The target is a MarR family transcriptional regulator from Roseobacteraceae; the sequence shown may be one domain of the protein.

Target sequence: MNRDLHARRSAFNDVSRMRSMLFDRMIAPHGITMSQAWLLTQLFIEDDLTQSELAQRMHVGTVAVGGTLNRLEAQGLVERRTDSVDKRAKRVRLTPAAVPVGRAMARCEREINRITYGDIDEGELDAMFATLFRIRENLRAALDAGGADRAVSAPAAS

The site includes a helix end and loop running from Leu43 to Asp47, a strand carrying Arg93 and Leu94, and a helix with Pro96, Val99, Arg103, Arg107 and Arg110 along its face. The binder is an 89-residue minibinder.

Starting sequence: MSLEEVKRRINEVLEENKDVMEDIPDEVRFDFQEELIKELEEKGEEEKVEELGASGYKLLKFLKKYPEYLELYLKFIRKVAEEERERRR

All structures and binding outcomes here come from computation, not measurement. Each candidate carries mutations in the binder and is compared with the working design, the best one so far.

## Arginine at 58

What does K58R do in the binder's third helix? Predicted affinity is higher, and this candidate becomes the working design. Lys58 forms salt bridges with the target's Asp47 and Asp48. Arg58 keeps only the bridge to Asp47 and still lies near the like charge of target Arg93, so the contacts do not explain the gain.

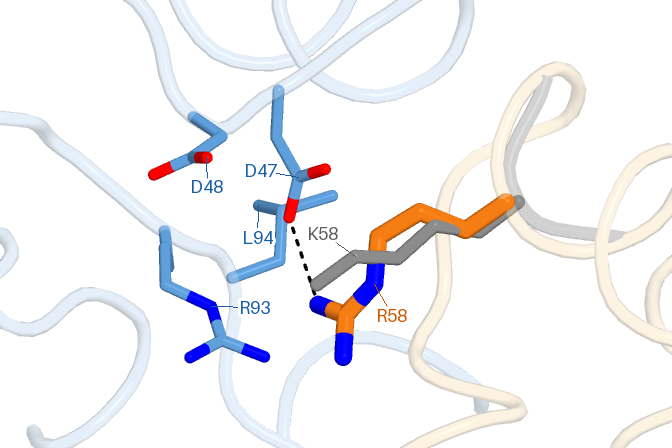
K58R beside target Asp47, Asp48, Arg93 and Leu94, with the old side chain gray, the new one orange and target residues blue. The close-ups each come from a single predicted structure, whose polar contacts are dashed; some don't hold up in repeat predictions, and the text doesn't count them.

## Tyrosine at 24

Does I24Y, in the first helix, make a difference? Predicted affinity is about the same, and the mutation is not kept. Isoleucine and tyrosine both rest against target Arg110, and the aromatic ring finds no new partner.

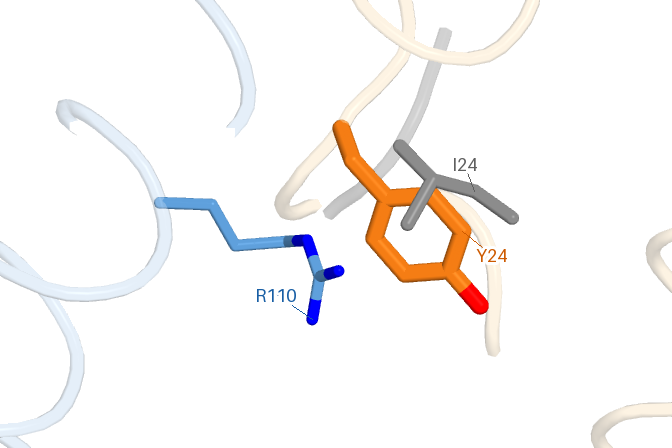
I24Y next to target Arg110.

## The first and second helices

What if I24Y comes with I37L, V49A and E50Y? The modelled interface deteriorates sharply. Binder residue 37 shifts from target Val99 to Pro96, while Ala49 loses valine's faint touch on Pro96. Tyr50 trades a salt bridge with target Arg81 for a hydrogen bond, lies against Arg93 and makes a backbone hydrogen bond to it. I24Y is neutral alone, which points toward the other mutations without singling one out.

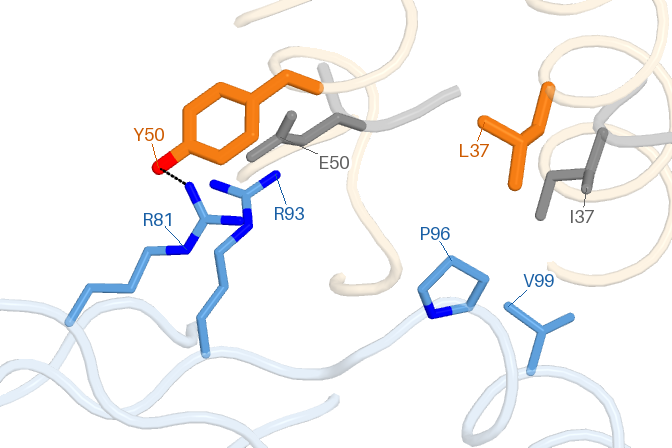
E50Y and I37L with target Arg81, Arg93, Pro96 and Val99.

## Along the first helix

How does I24Y fare alongside D23E, P25S and Q33M? Predicted affinity is higher, and all four mutations enter the working design. The longer Glu23 settles against target Arg110, which Asp23 only grazes, and Tyr24 also lies there. Met33 takes over glutamine's contact with target Val99, a plausible match of nonpolar side chains. Position 25 has no steady target contact before or after.

Elsewhere, binder Ala54 now meets target Ala98, Arg58 hydrogen-bonds to the backbone of target Leu94, and Asp26 no longer sits near the like charge of target Glu109. No single mutation can be credited.

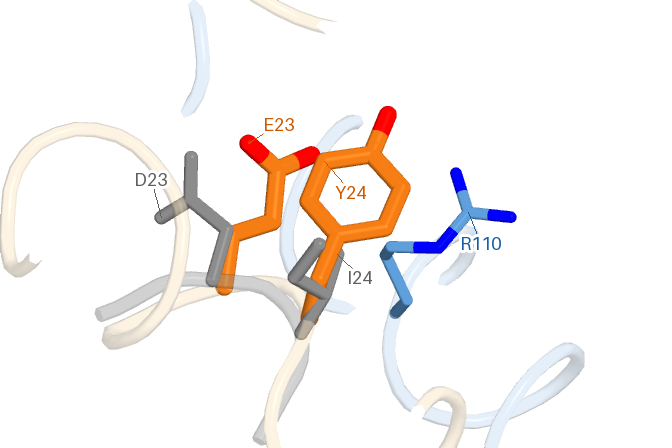
I24Y and D23E around target Arg110.

## The first and third helices

What follows from E23D, R29E, M33Y and R58N? The modelled interface deteriorates so far that the binder cannot be placed with confidence. In the working design, Glu23 meets target Arg110, Arg29 brushes Phe44, Met33 covers Val99 and Arg58 pairs with Asp47. Removing that charge pair may contribute, but this candidate cannot separate the causes.

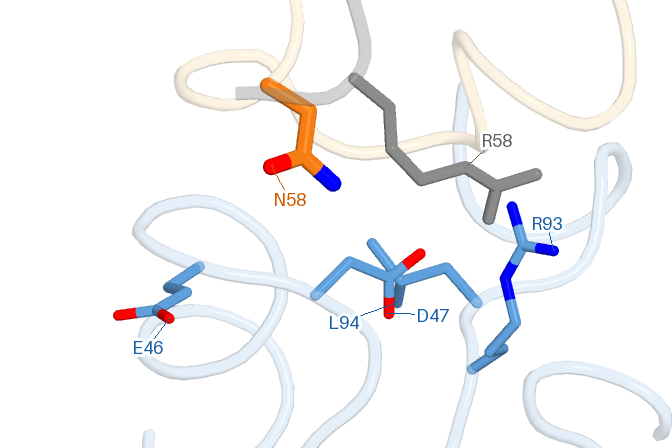
R58N with target Glu46, Asp47, Arg93 and Leu94.

## Threonine at 55

What does S55T do in the loop before the third helix? Predicted affinity is lower. Ser55 nestles against target Phe44, Glu46 and Asp47 and hydrogen-bonds to Asp47. Thr55 loses that bond and the Glu46 contact. The backbone hydrogen bonds from binder Gly56 to target Phe44 and from binder Tyr57 to target Ile45 also disappear, as does Tyr57's contact with Glu46. The extra methyl group probably disturbs a close fit between the backbones.

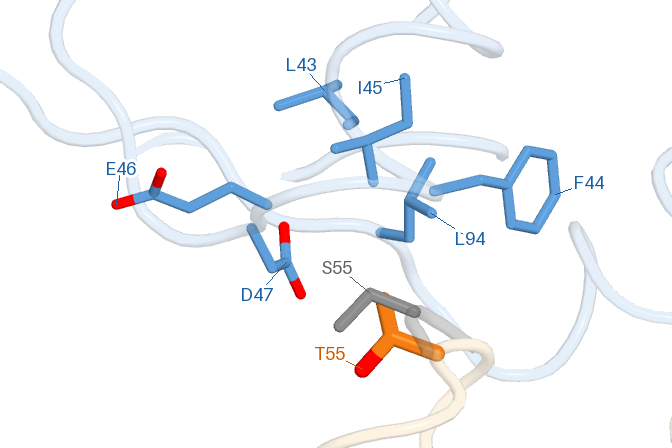
S55T beside target Leu43 to Asp47 and Leu94.

## Positions 22, 30, 34 and 49

How do E22Q, F30K, E34Q and V49L fare together? Predicted affinity is much lower, and no reliable binding arrangement emerges. Binder Phe30 had lain among target Phe44, Val99, Gly102, Arg103 and Ala106, a largely nonpolar patch where lysine's charge would seem out of place. Gln34 lacks the charge that paired Glu34 with Arg103. Any relief from removing Glu22's charge near target Glu122 is not enough, and the effect of enlarging Val49 beside Pro96 is unknown.

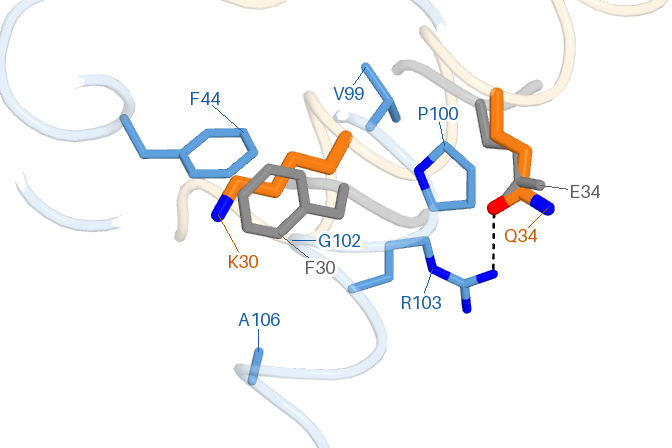
F30K and E34Q with target Phe44, Val99, Pro100, Gly102, Arg103 and Ala106.

## The first helix and the loop

What about E22Y, F30M, G53I and S55K? Again the modelled interface deteriorates severely, leaving the binder's position uncertain. Methionine is nonpolar but lacks the flat ring of Phe30. The loop also gains bulk, both where Gly53 skims target Pro96 and Val99 and where Ser55 bonds to Asp47. Crowding there would fit the threonine result, though it is not tested separately.

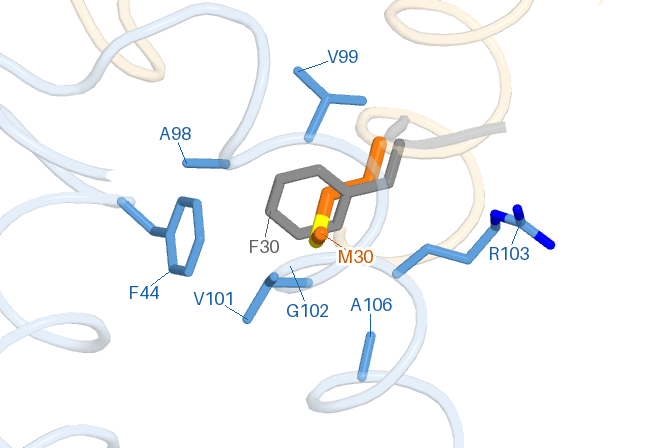
F30M laid onto the earlier design's pose, near target Phe44, Val99, Gly102, Arg103 and Ala106.

## Serine at 54

What does the hydroxyl added by A54S do? It leaves predicted affinity lower. Binder Ala54 touches target Leu94 and Ala98. Ser54 keeps Leu94 and hydrogen-bonds to the backbone of Thr95, but loses Ala98. Binder Glu50 also gains a salt bridge with target Arg81. The new polar contacts apparently do not make up for a small nonpolar side chain in this spot.

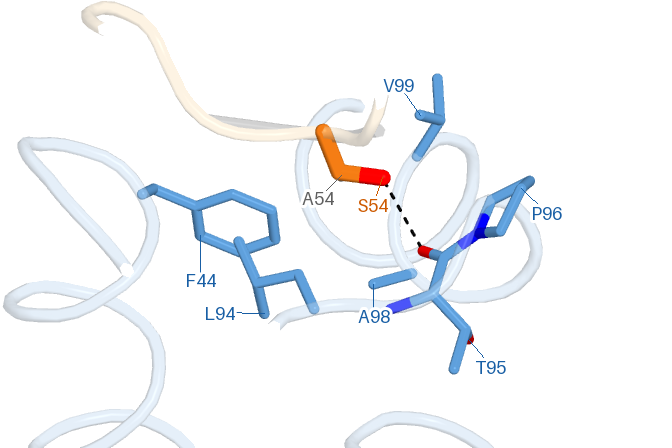
A54S among target Leu94, Thr95, Pro96, Ala98 and Val99.

## Alanine at 30

What happens with F30A alone? The modelled interface deteriorates. Alanine still touches target Arg103 but cannot reach Phe44, Val99, Gly102 or Ala106. This isolates the ring's contribution, which probably comes from covering the nonpolar surface between two target helices.

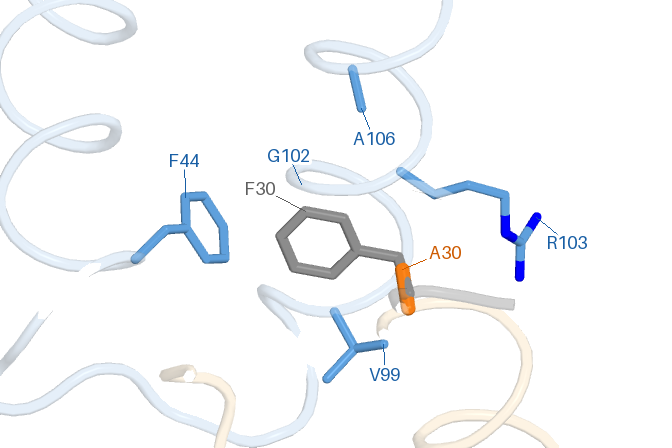
F30A facing target Phe44, Val99, Gly102, Arg103 and Ala106.

## Tyrosine at 27

How does E27Y fare in the first helix? Predicted affinity drops. Binder Glu27 forms salt bridges with target Arg107 and Arg110. Tyr27 still rests on Ala106 and Arg110, but both bridges and all contact with Arg107 are gone, and binder Glu23 leaves Arg110. These arginines appear to favor a negative charge over a ring here.

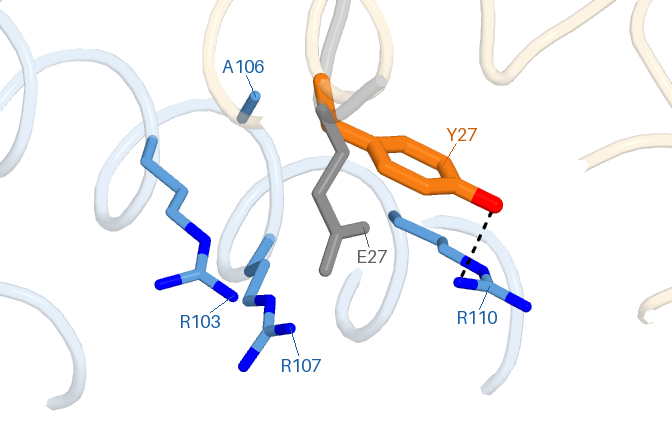
E27Y with target Arg103, Ala106, Arg107 and Arg110.

## Three acids and a glycine

What do E23Q, D26N, E34D and G53N do together? Predicted affinity falls steeply, with no dependable model of the complex. Positions 23 and 26 lose negative charge along the target's arginine-rich helix. Asp34 keeps its charge but may be too short to reach Arg103 as glutamate does, while Asn53 adds a side chain near target Pro96 and Val99. Any of these could contribute.

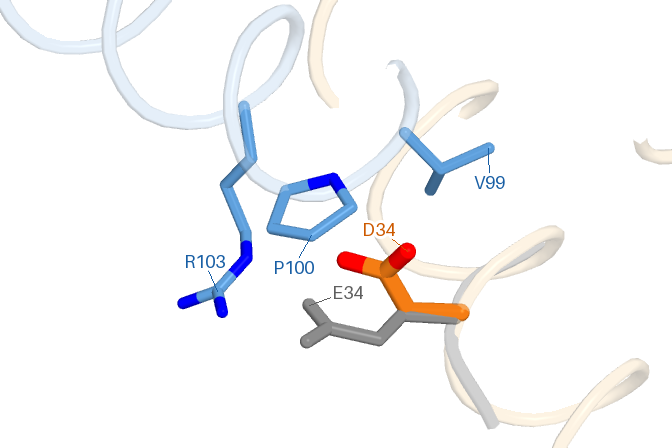
E34D laid onto the earlier design's pose, near target Val99, Pro100 and Arg103.

## Positions 24, 30, 34 and 54

What comes of Y24T, F30L, E34A and A54R? The modelled interface deteriorates greatly, and the binder finds no convincing placement. Threonine offers target Arg110 less surface, leucine replaces the ring at 30, and Ala34 cannot form a salt bridge with Arg103. Arg54 brings a long, charged side chain to the spot by Leu94 and Ala98 where even serine is unfavorable. Their separate shares are unknown.

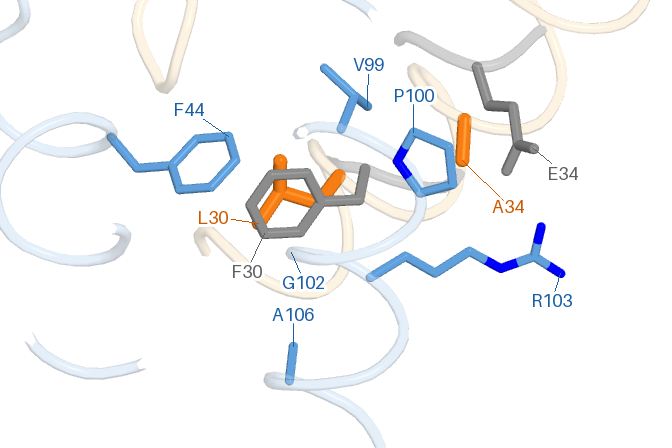
F30L and E34A with target Phe44, Val99, Pro100, Gly102, Arg103 and Ala106.

## Leucine at 24

Does Y24L matter? Predicted affinity is essentially unchanged, so tyrosine stays. Leucine lies against target Arg110 as isoleucine and tyrosine do. The position seems to accept various bulky side chains, with no need for a ring.

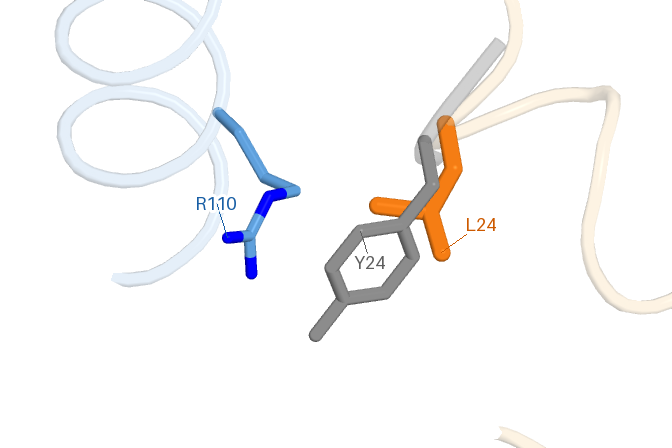
Y24L next to target Arg110.

## Positions 31, 34, 55 and 57

How does the binder respond to D31R, E34W, S55I and Y57K? Predicted affinity is far lower, and no trustworthy arrangement is found. Binder Asp31 and Glu34 both paired with target Arg103; now one carries a like charge and the other is neutral and bulky. Ile55 lacks the hydroxyl that bonds to target Asp47, and Lys57 removes the ring resting on Glu46. Both regions are probably disturbed.

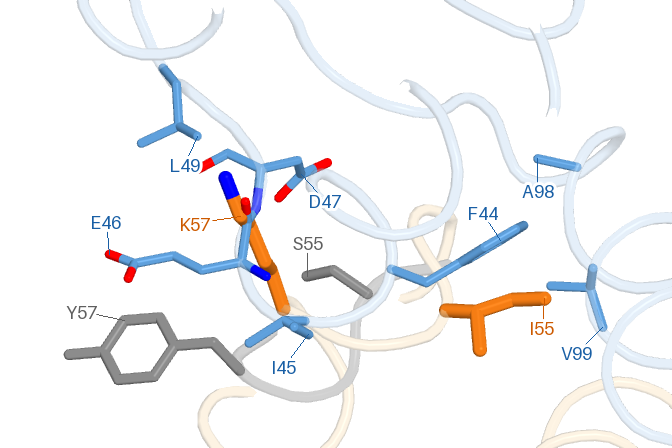
S55I and Y57K laid onto the earlier design's pose, beside target Phe44, Ile45, Glu46 and Asp47.

## Asparagine at 58

What does R58N do by itself? The modelled interface deteriorates sharply. The short, neutral Asn58 only grazes target Asp47 and Arg93, losing arginine's salt bridge to Asp47 and its hydrogen bond to the Leu94 backbone. Binder Ser55 also loses its bond to Asp47, and Ala54 leaves Ala98. New salt bridges from binder Glu50 to target Arg81 and Arg93 do not compensate.

A long, positive side chain seems to steady this whole region. Its removal could also account for much of the loss in the earlier candidate containing R58N.

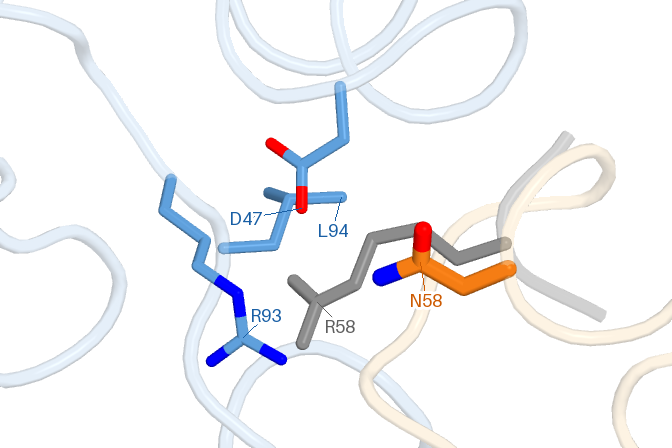
R58N with target Asp47, Arg93 and Leu94.

## Positions 27, 29, 49 and 50

What is the effect of E27D, R29F, V49T and E50I? Predicted affinity is much lower, and the working design stands. Asp27 keeps the salt bridges to target Arg107 and Arg110 but not glutamate's close packing, and binder Glu23 and Tyr24 both leave Arg110. Phe29 has no steady contact, Thr49 still meets target Pro96, and Ile50 sheds a like charge near Glu79 while only brushing Arg93. Looser packing around Arg110 may matter, but no mutation is isolated.

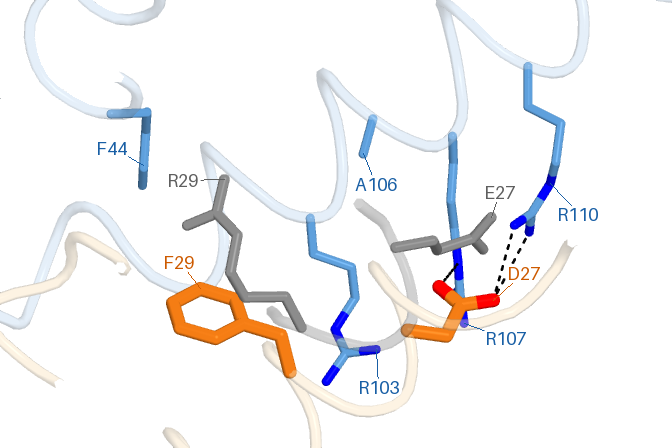
E27D and R29F with target Phe44, Arg103, Ala106, Arg107 and Arg110.

## What the target wants

The best design carries D23E, I24Y, P25S, Q33M and K58R. Its predicted affinity is far higher than at the start, and its interface is modelled with confidence.

Final sequence: MSLEEVKRRINEVLEENKDVMEEYSDEVRFDFMEELIKELEEKGEEEKVEELGASGYRLLKFLKKYPEYLELYLKFIRKVAEEERERRR

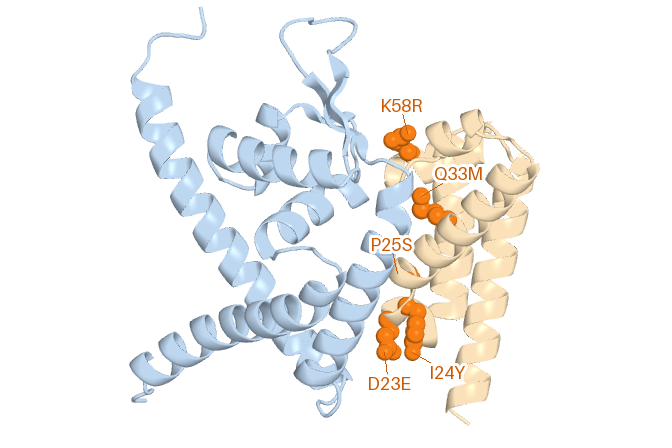
The final complex, with the target pale blue, the binder pale orange and side chains that differ from the start as orange spheres.

Along the binder's first helix, the predictions favor Phe30 on the patch around target Phe44 and Val99, and Glu27 between Arg107 and Arg110. Asp31 and Glu34 complement target Arg103, though neither is tested alone. Glu23 and Met33 are supported only as part of a group, while position 24 accepts isoleucine, leucine or tyrosine.

In the loop and third helix, the predictions favor small side chains followed by a long, positive one. Ala54 fits against target Leu94 and Ala98, and Ser55 bonds to Asp47 while letting Gly56 and Tyr57 pair with the target's backbone. At 58, arginine does better than lysine and far better than asparagine.

The changes to avoid, on these predictions, are removing the ring at 30, losing the charge at 27 or 58, making 54 polar and enlarging 55. New polar contacts at position 50 do not offset losses at these positions in the candidates that gain them.